The target is a hemerythrin-like domain-containing protein from Pseudomonadota, and the binder is a nanobody.

Target sequence: MTTTQASTSARSSKTKAGSKAGRRNARAAAKPADAIKLLKDDHRQVKAWFKEYESLEEDAKKQAMAEQICLALTVHTQIEEEVFYPAIRKAIDDDDMLDEAEVEHASAKQLIAEIRAMKAGERLFDAKVTVLGEYIAHHVEEEETEMFPEAREAKVDLKALGAQMAERKAELMARARPN

Starting nanobody, with residues in both chains numbered sequentially: QVQLVESGGGLVQAGGSLRLSCAVSGRTSSIFNAGWFRQAPGKEREFVATILWFGSTALYADSVKGRFTISRDTAKNMVFLQMNSLKIEDTALYYCAVGNKLNILGFENPANISYWGQGTQVTVSS

Predicted structure:
């Protein structure tokens, strides 16, 4: 189980509030500042959820975790396609890399749609979640080892892009939950 | 920035039913999970049920499975708890709760809750 995510959240909230004026200013300004950090944080969270899924036995929990993963991936791939990839495509002369990423997104979206149309406990449900996790792990590895380093070397304003992506993410989550 | 107001509590005989409601107002676009907790006198606040705000999947505490049903109306920003086959041990102050992070399995931990209602009392008598 990837309790690392839970343990970090459990430890982060409490003990350091008292003497934090200077650190609060610095930490508030630094917390997920650029586009790549925002995407890597999403990657880490989703990877942790896929790992946690492996230890789930109850169909209700499997269903809930799979629904959560699929929602998060849907929003994540959409902000990449609408905001991140267009900006990177303009800055990096490597259309093949971006084209490959888009094909990988399409494959993941197809599997997400299939999983969302099923109930946990159906014969292929666990297998499809496992294969989705493998697709995502491969996609993430290529982004983090190839695309993101090139984006950092390019003249992309990653902080401005991150702010735009965070705003778009909030809009997409609001649409998924009308009112 | 989010306010929760529960209603529908009251006195009911064992075996009876109640429906709790929770009106959610304020910055509702930041809600990802909703649910109910309860606290009996002298006991810790305990998880009852949760649901993804835009999903259909709900999770329940073992003690209420098959008797309680959580639902929500996202258009009206309402969360509901239908409580059937009530038992004396269901007597508690029931709290509406919401989380602003996508974390349905972690909702059982009160430390992960972003906003709480004031609670509505449910008293089950023999």
């Amino acid at each position: 189980m990837t309790t690392t995510q839970a343990s970090t959240s459990a430890r982060s909230s409490k003990t350091k509030a008292g003497s934090k004026a200077g650190r609060r200013n610095a930490r508030a300004a630094a917390k997920p500042a650029d586009a790549i950090k925002l995407l890597k944080d999403d990657h880490r969270q989703v990877k942790a959820w896929f790992k946690e899924y492996e230890s789930l036995e109850e169909d209700a929990k499997k269903q809930a975790m799979a629904e959560q993963i699929c929602l998060a991936l849907t929003v994540h791939t959409q902000i990449e396609e609408e905001v991140f990839y267009p900006a990177i495509r303009k800055a990096i002369d490597d259309d093949d890399m971006l084209d490959e990423a888009e094909v990988e997104h399409a494959s993941a979206k197809q599997l997400i749609a299939e999983i969302r149309a099923m109930k946990a406990g159906e014969r292929l449900f666990d297998a499809k979640v496992t294969v989705l996790g493998e697709y995502i792990a491969h996609h993430v590895e290529e982004e983090e080892t190839e695309m993101f380093p090139e984006a950092r070397e390019a003249k992309v304003d990653l902080k401005a892009l991150g702010a735009q992506m965070a705003e778009r993410k909030a809009e997409l989550m609001a649409r998924a939950r009308p009112n | 920035q989010v306010q929760l107001v529960e209603s529908g509590g009251g006195l009911v005989q064992a075996g009876g039913s109640l429906r709790l409601s929770c009106a959610v107002s304020g910055r509702t676009s930041s809600i990802f999970n909703a649910g109910w907790f309860r606290q009996a006198p002298g006991k810790e606040r305990e998880f009852v049920a949760t649901i993804l705000w835009f999903g259909s999947t709900a999770l329940y505490a073992d003690s209420v499975k098959g008797r309680f049903t959580i639902s929500r109306d996202t258009a009206k920003n309402m969360v509901f708890l239908q409580m059937n086959s009530l038992k004396i041990e269901d007597t508690a102050l029931y709290y509406c709760a919401v989380g602003n992070k996508l974390n349905i399995l972690g909702f059982e931990n009160p430390a992960n809750i972003s906003y709480w209602g004031q609670g509505t009392q449910v008293t089950v008598s023999s």

Nobody has made or tested any binder described here; the structures and the effects on binding are all computed predictions.

The first candidate carries S30T, in CDR1. Predicted call: it does nothing to binding, so the starting design remains the parent. Ser30 has no steady contact with the target, and neither does Thr30. The edit adds one methyl group and keeps the hydroxyl, a small change at a spot that seems to sit outside the working interface.

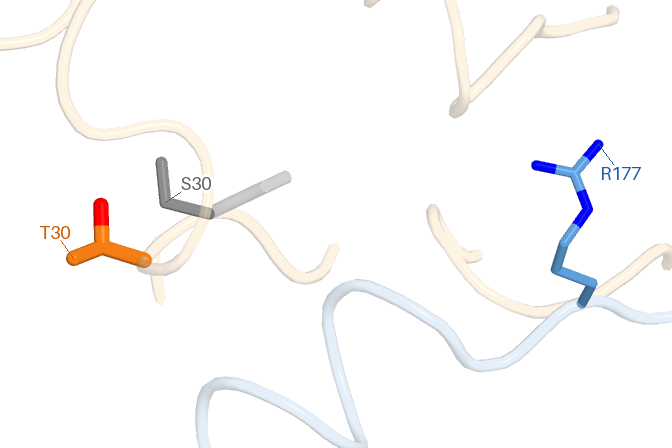
Close-up of S30T, with the old side chain in gray, the new one in orange and the target's Arg177 in blue. Throughout, dashed lines are the polar contacts of just the one model drawn; the description keeps to bonds found in a majority of the models.

Next is L59Y, in CDR2. Taken alone, this variant may well bind the target less tightly than the parent, which stays in place. In the parent, Leu59 rests against the target's Ala60, Lys61 and Ala64. Tyr59 keeps its contact with Lys61 and adds a hydrogen bond to it, but the two alanine contacts disappear. A plausible reading is that greasy contact with the alanines is worth more here than one extra polar bond.

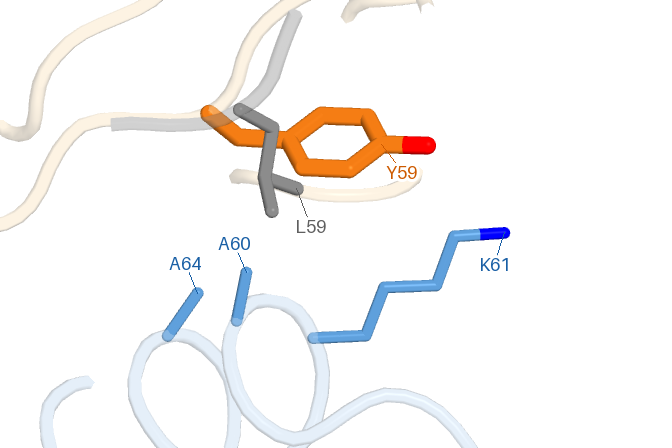
Close-up of L59Y beside the target's Ala60, Lys61 and Ala64.

I104Y moves to CDR3. It is predicted to render the binder far less potent than the parent, which is kept. Ile104 nestles against the target's Ala64, while its backbone hydrogen-bonds to the target's Gln68. With Tyr104, the model can't settle on a trustworthy placement, so there are no new contacts to interpret. Tyrosine is bulkier than isoleucine and carries a polar hydroxyl, so a poor fit beside Ala64 is a reasonable guess, but no more than that.

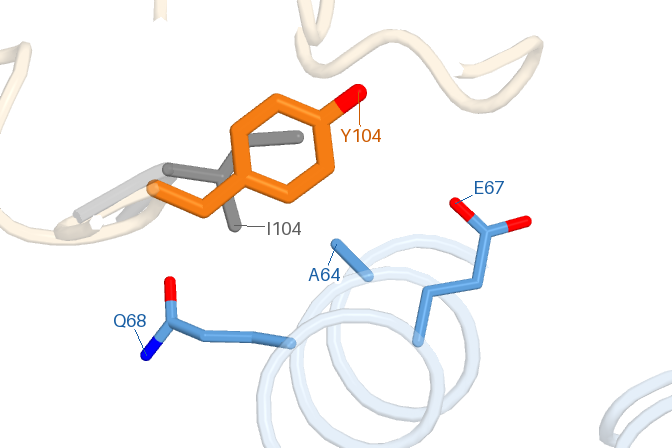
Close-up of I104Y near the target's Ala64, Glu67 and Gln68.

L52F returns to CDR2. Against the target, this variant is predicted to perform better than the parent, and it becomes the new parent. Leu52 leans on the target's Glu67, and Phe52 does the same. The edit even comes with losses nearby: the backbone hydrogen bonds from binder residues Ser56 and Thr57 to Glu67 are no longer seen. The likeliest gain is phenylalanine's larger nonpolar surface, though the listed contacts don't prove it.

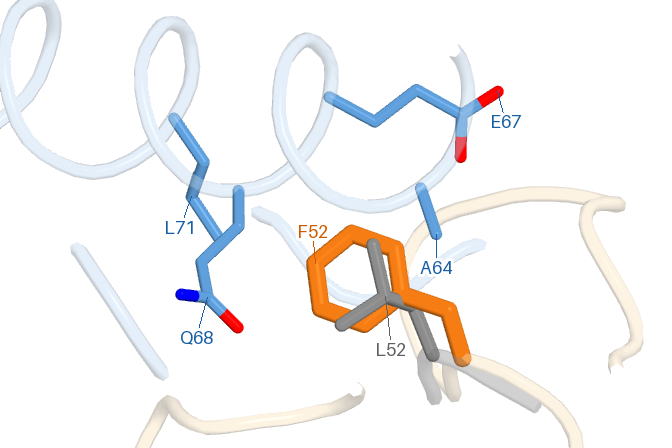
Close-up of L52F near the target's Ala64, Glu67, Gln68 and Leu71.

Now I31V, in CDR1. Predicted call: it enhances binding, and Val31 joins Phe52 in the parent. The contact at position 31 itself doesn't change, since the residue's backbone hydrogen-bonds to the target's Arg177 before and after. Elsewhere, the binder's Phe52 now also touches the target's Gln68, while Leu102 lets go of Ala72. Valine is one carbon smaller than isoleucine, but these contacts don't clearly show why that should help.

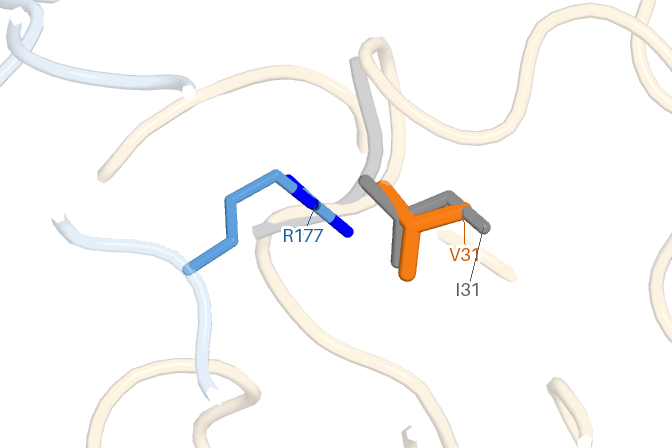
Close-up of I31V near the target's Arg177, with the old binder laid onto the new pose.

T57F puts a large aromatic ring in CDR2. Taken alone, this variant may well bind the target far less tightly than the parent, which is retained. Thr57 touches the target's Gln63 and Ala64 and hydrogen-bonds to Glu67. Phe57 reaches all three residues, but only by packing; the hydrogen bond is gone. The binder also shifts, costing Val31 its bond to Arg177, Phe52 its contact with Gln68 and Thr74 its contact with Pro178. The ring is probably too big for this spot, and it can't replace the hydroxyl's polar bond.

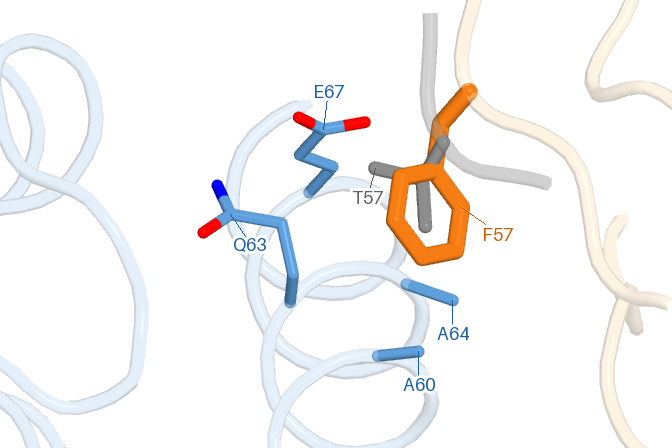
Close-up of T57F near the target's Ala60, Gln63, Ala64 and Glu67.

N103D, in CDR3, swaps a neutral amide for a negative charge. It is expected to render the binder less potent than the parent, so Asn103 stays. The backbone hydrogen bond to the target's Gln68 survives, and the binder's Leu102 even regains contact with Ala72. The contacts therefore don't account for the drop. One possibility is the new charge itself, since this face of the target includes acidic residues such as Glu52 and Glu67.

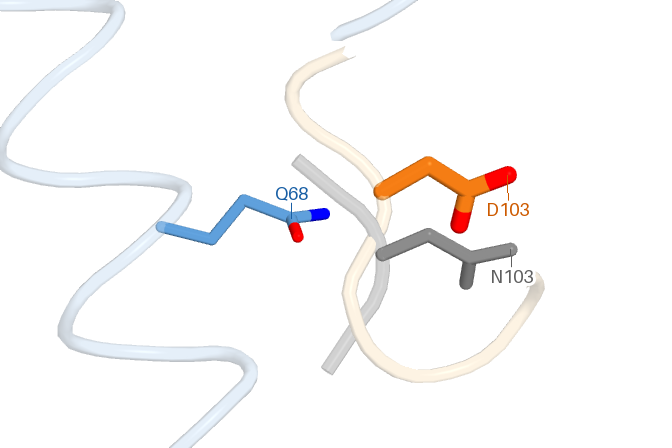
Close-up of N103D near the target's Gln68.

Y115I sits late in CDR3. Against the target, this variant is predicted to perform worse than the parent, which goes forward unchanged. Neither Tyr115 nor Ile115 makes a steady contact with the target, so the interface offers no explanation. Tyrosine may instead help hold the loop in shape from within the nanobody, but that is a guess the contacts can't check.

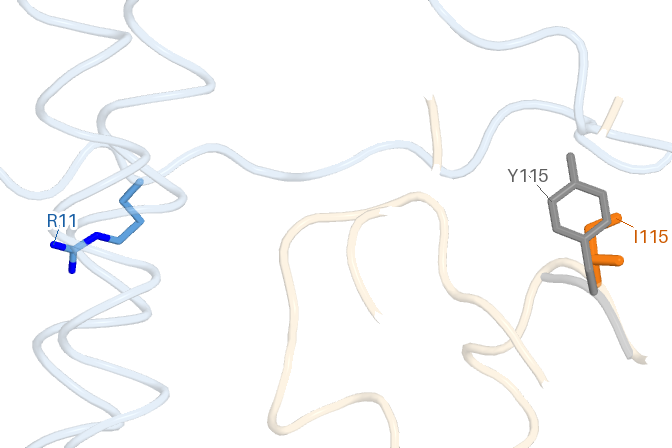
Close-up of Y115I, with the target's Arg11 drawn.

F52H revisits position 52, where the parent now has phenylalanine. Predicted call: it reduces binding, and by a wide margin, so Phe52 stays. Phe52 packs against the target's Glu67 and Gln68, whereas His52 holds no steady contact. The binder shifts as well. Leu59 picks up Ala64, and Asn103 gains contact with Trp49 and a hydrogen bond to Gln68, but Thr28 and Val31 lose their backbone bonds to Arg177, and Thr74 loses its bond to the backbone of Pro178. Histidine is aromatic too, so a ring alone doesn't seem to be enough; its smaller, more polar surface probably suits this spot poorly.

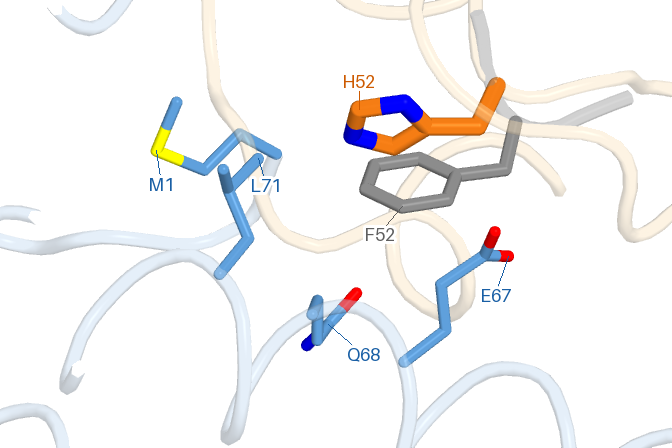
Close-up of F52H near the target's Met1, Glu67, Gln68 and Leu71.

F54S takes a big ring out of CDR2. Taken alone, this variant may well bind the target far less tightly than the parent, which stays put. Phe54 covers a broad patch of the target: Leu71, Met173, Ala176 and Arg177. Ser54 only grazes Ala176, Arg177 and Pro178. The binder moves, and the bonds from Thr28 and Val31 to Arg177 and from Thr74 to Pro178 are lost, while Leu59 gains Ala64. Serine is small and polar, so it likely can't fill the greasy space the ring occupied.

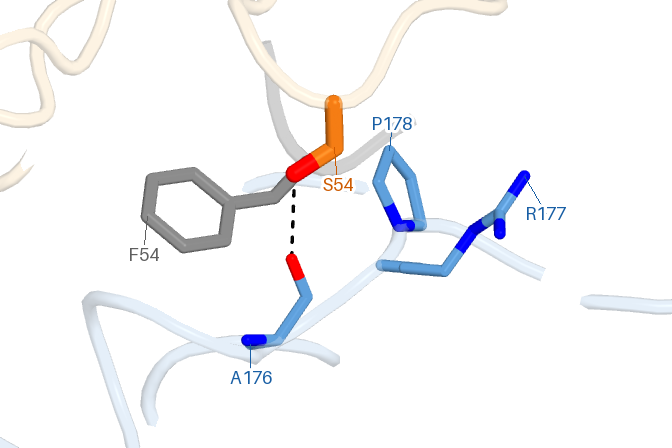
Close-up of F54S near the target's Ala176, Arg177 and Pro178, with the old binder laid onto the new pose.

L105F works at the CDR3 residue that touches the target's Leu56, Lys61 and Met65. It is predicted to render the binder far less potent than the parent, and Leu105 is kept. Phe105 holds on to Lys61 and Met65 and adds Ala64, but gives up Leu56. The whole pose shifts: Thr28 loses its bond to Arg177, Phe54 its contact with Met173 and Thr74 its bond to Pro178, while Leu102 gains Ala72. The larger ring may fit only by pushing the binder out of place.

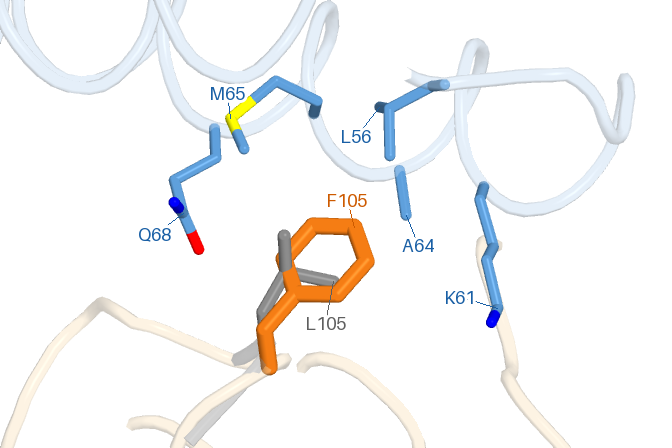
Close-up of L105F near the target's Leu56, Lys61, Ala64, Met65 and Gln68, with the old binder laid onto the new pose.

K101L replaces a charged CDR3 side chain with a greasy one. Against the target, this variant is predicted to perform far worse than the parent, so Lys101 remains. Lys101 makes no steady contact with the target, and with Leu101 the model gives no placement worth trusting. The contacts can't explain the size of the fall. Losing a positive charge near an acid-rich target could matter, but that is speculation.

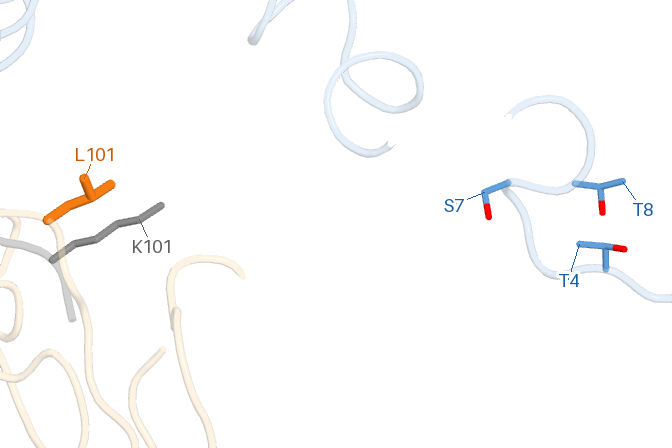
Close-up of K101L, with the target's Thr4, Ser7 and Thr8 drawn.

L102V trims a CDR3 side chain by one carbon. Predicted call: it reduces binding, and heavily, so the parent keeps Leu102. Leu102 packs on the target's Trp49 and Gln68, while Val102 only brushes Gln68. After a shift in pose, the neighboring Asn103 takes up contact with Trp49 and hydrogen-bonds to Glu52, but its backbone bond to Gln68 is gone. Valine is probably too short to reach what leucine reaches.

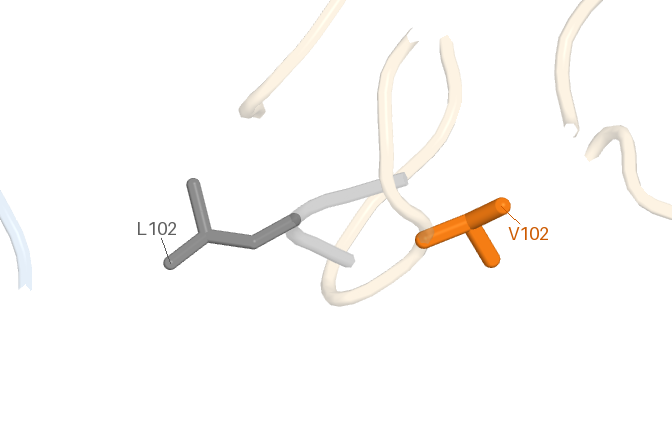
Close-up of L102V, with the old binder laid onto the new pose and no target residue close enough to be drawn.

V31W returns to CDR1 with the largest natural side chain. Taken alone, this variant may well bind the target far less tightly than the parent, and Val31 stays. Val31's backbone bonds to the target's Arg177, but Trp31 has no steady contact at all. Thr57 also loses Gln63, and Thr74 loses its bond to the backbone of Pro178. The likely problem is bulk, which may keep the loop from settling where its backbone can reach Arg177.

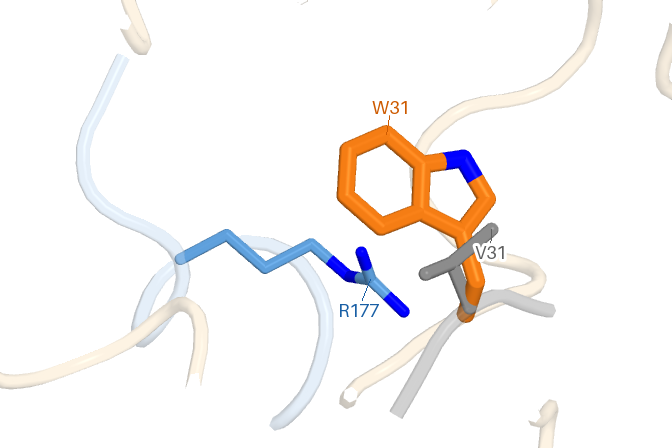
Close-up of V31W near the target's Arg177.

L105Y tries a second aromatic at position 105. It is expected to render the binder far less potent than the parent, so Leu105 remains. Leu105 touches the target's Leu56, Lys61 and Met65; with Tyr105, the model finds no reliable pose to compare. Since phenylalanine was also predicted to do badly here, ring size is a reasonable suspect, and tyrosine adds a polar hydroxyl too.

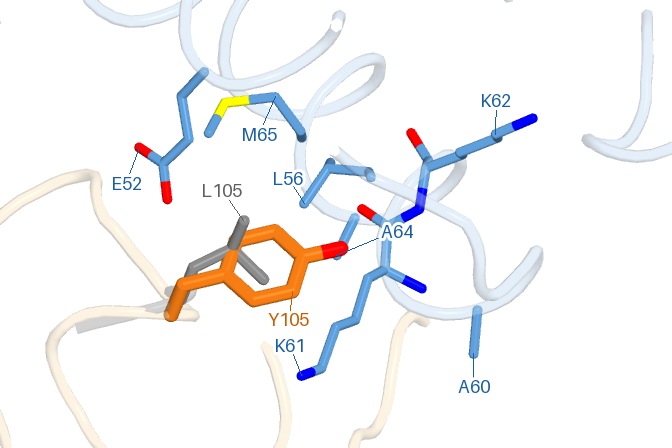
Close-up of L105Y, laid onto the earlier design's pose, near the target's Glu52, Leu56, Ala60, Lys61, Lys62, Ala64 and Met65.

F54L asks whether a greasy side chain without a ring is enough at position 54. Against the target, this variant is predicted to perform far worse than the parent, which keeps Phe54. Leu54 still packs on Ala176 and Arg177 but misses Leu71 and Met173. Thr28 and Val31 lose their bonds to Arg177, and Thr57 loses Gln63. Leucine is nonpolar, so the shortfall is more likely one of size and reach.

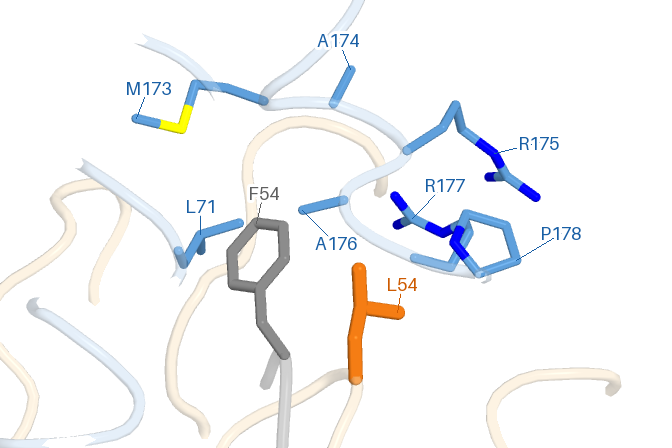
Close-up of F54L near the target's Leu71, Met173, Ala174, Arg175, Ala176, Arg177 and Pro178.

T57S goes back to CDR2 and removes a single methyl group. Predicted call: it enhances binding, and Ser57 enters the parent. Thr57 touches Gln63 and Ala64 and hydrogen-bonds to Glu67. Ser57 gives up Gln63 but keeps Ala64 and the Glu67 bond, and its backbone now bonds to Glu67 as well. Nearby, Phe52 reaches Leu71 and Leu59 reaches Ala64. The smaller side chain may let the loop sit closer while keeping its hydroxyl.

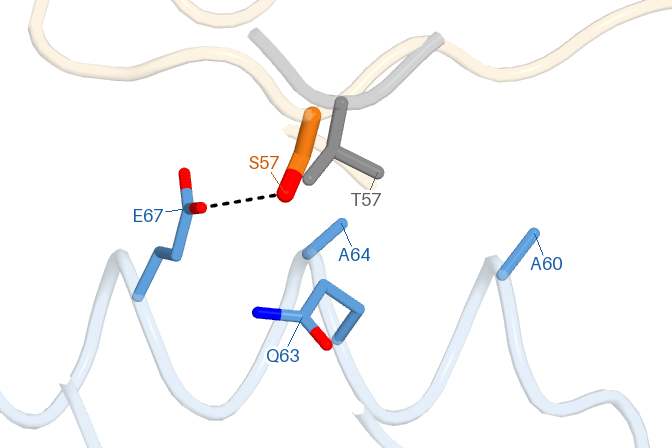
Close-up of T57S near the target's Ala60, Gln63, Ala64 and Glu67.

S57D puts a negative charge at the same position. Taken alone, this variant may well bind the target far less tightly than the parent, which keeps Ser57. Asp57 still touches Ala64 and Glu67, but both hydrogen bonds to Glu67 vanish, and two negative charges now sit close together. Phe54 gains Ala174 and Leu102 gains Leu71, while Thr74 loses its contacts with Pro178. Repulsion between the two acids is the likely cause.

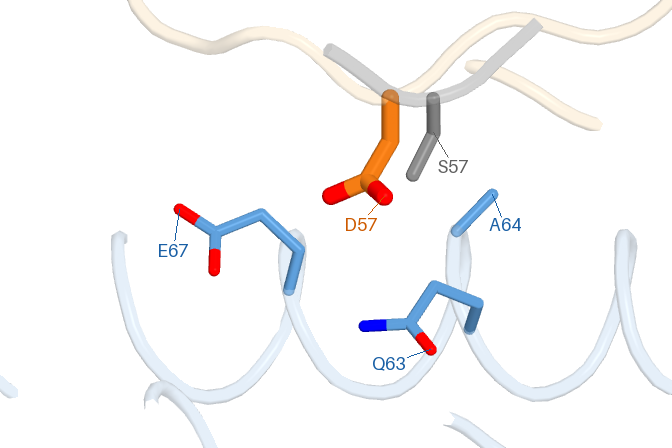
Close-up of S57D near the target's Gln63, Ala64 and Glu67.

That leaves the parent with L52F, I31V and T57S as the overall best, predicted to bind far better than the starting design.

Final design: QVQLVESGGGLVQAGGSLRLSCAVSGRTSSVFNAGWFRQAPGKEREFVATIFWFGSSALYADSVKGRFTISRDTAKNMVFLQMNSLKIEDTALYYCAVGNKLNILGFENPANISYWGQGTQVTVSS

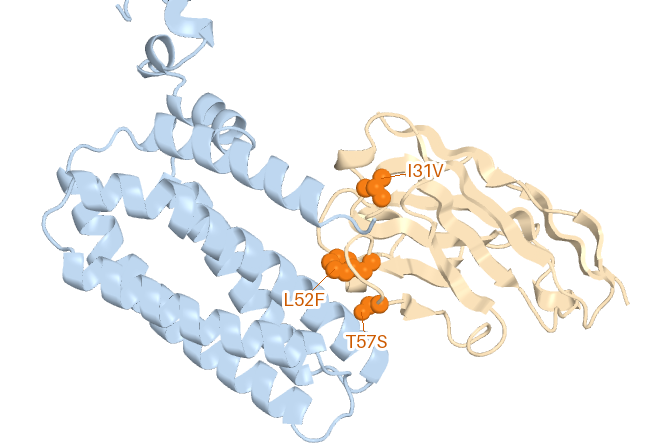
The whole final complex, with the target in pale blue, the binder in pale orange and the side chains that differ from the start as orange spheres.

So what does this target want from a binder? The predictions favor a greasy surface with a few well-placed polar bonds. Position 54 needs phenylalanine, since both leucine and serine fall far short. Position 52 also favors phenylalanine, over leucine and especially over histidine. In CDR3, keep Leu102 and Leu105: a shorter side chain at 102 or an aromatic one at 105 is predicted to cost a lot. Ile104 and Leu59 are both preferred to tyrosine.

Position 57, facing the target's Glu67, calls for something small with a hydroxyl. Serine beats threonine, while a bulky ring or an acid does badly. Position 31 favors modest size, with valine ahead of isoleucine and tryptophan far behind. Asn103 is better left uncharged, and Lys101 and Tyr115 are better left alone, even though the contacts don't say why. Position 30 tolerates the one small change tried. Lys65, which forms a salt bridge with the target's Glu58, was never varied, so its importance remains an open question.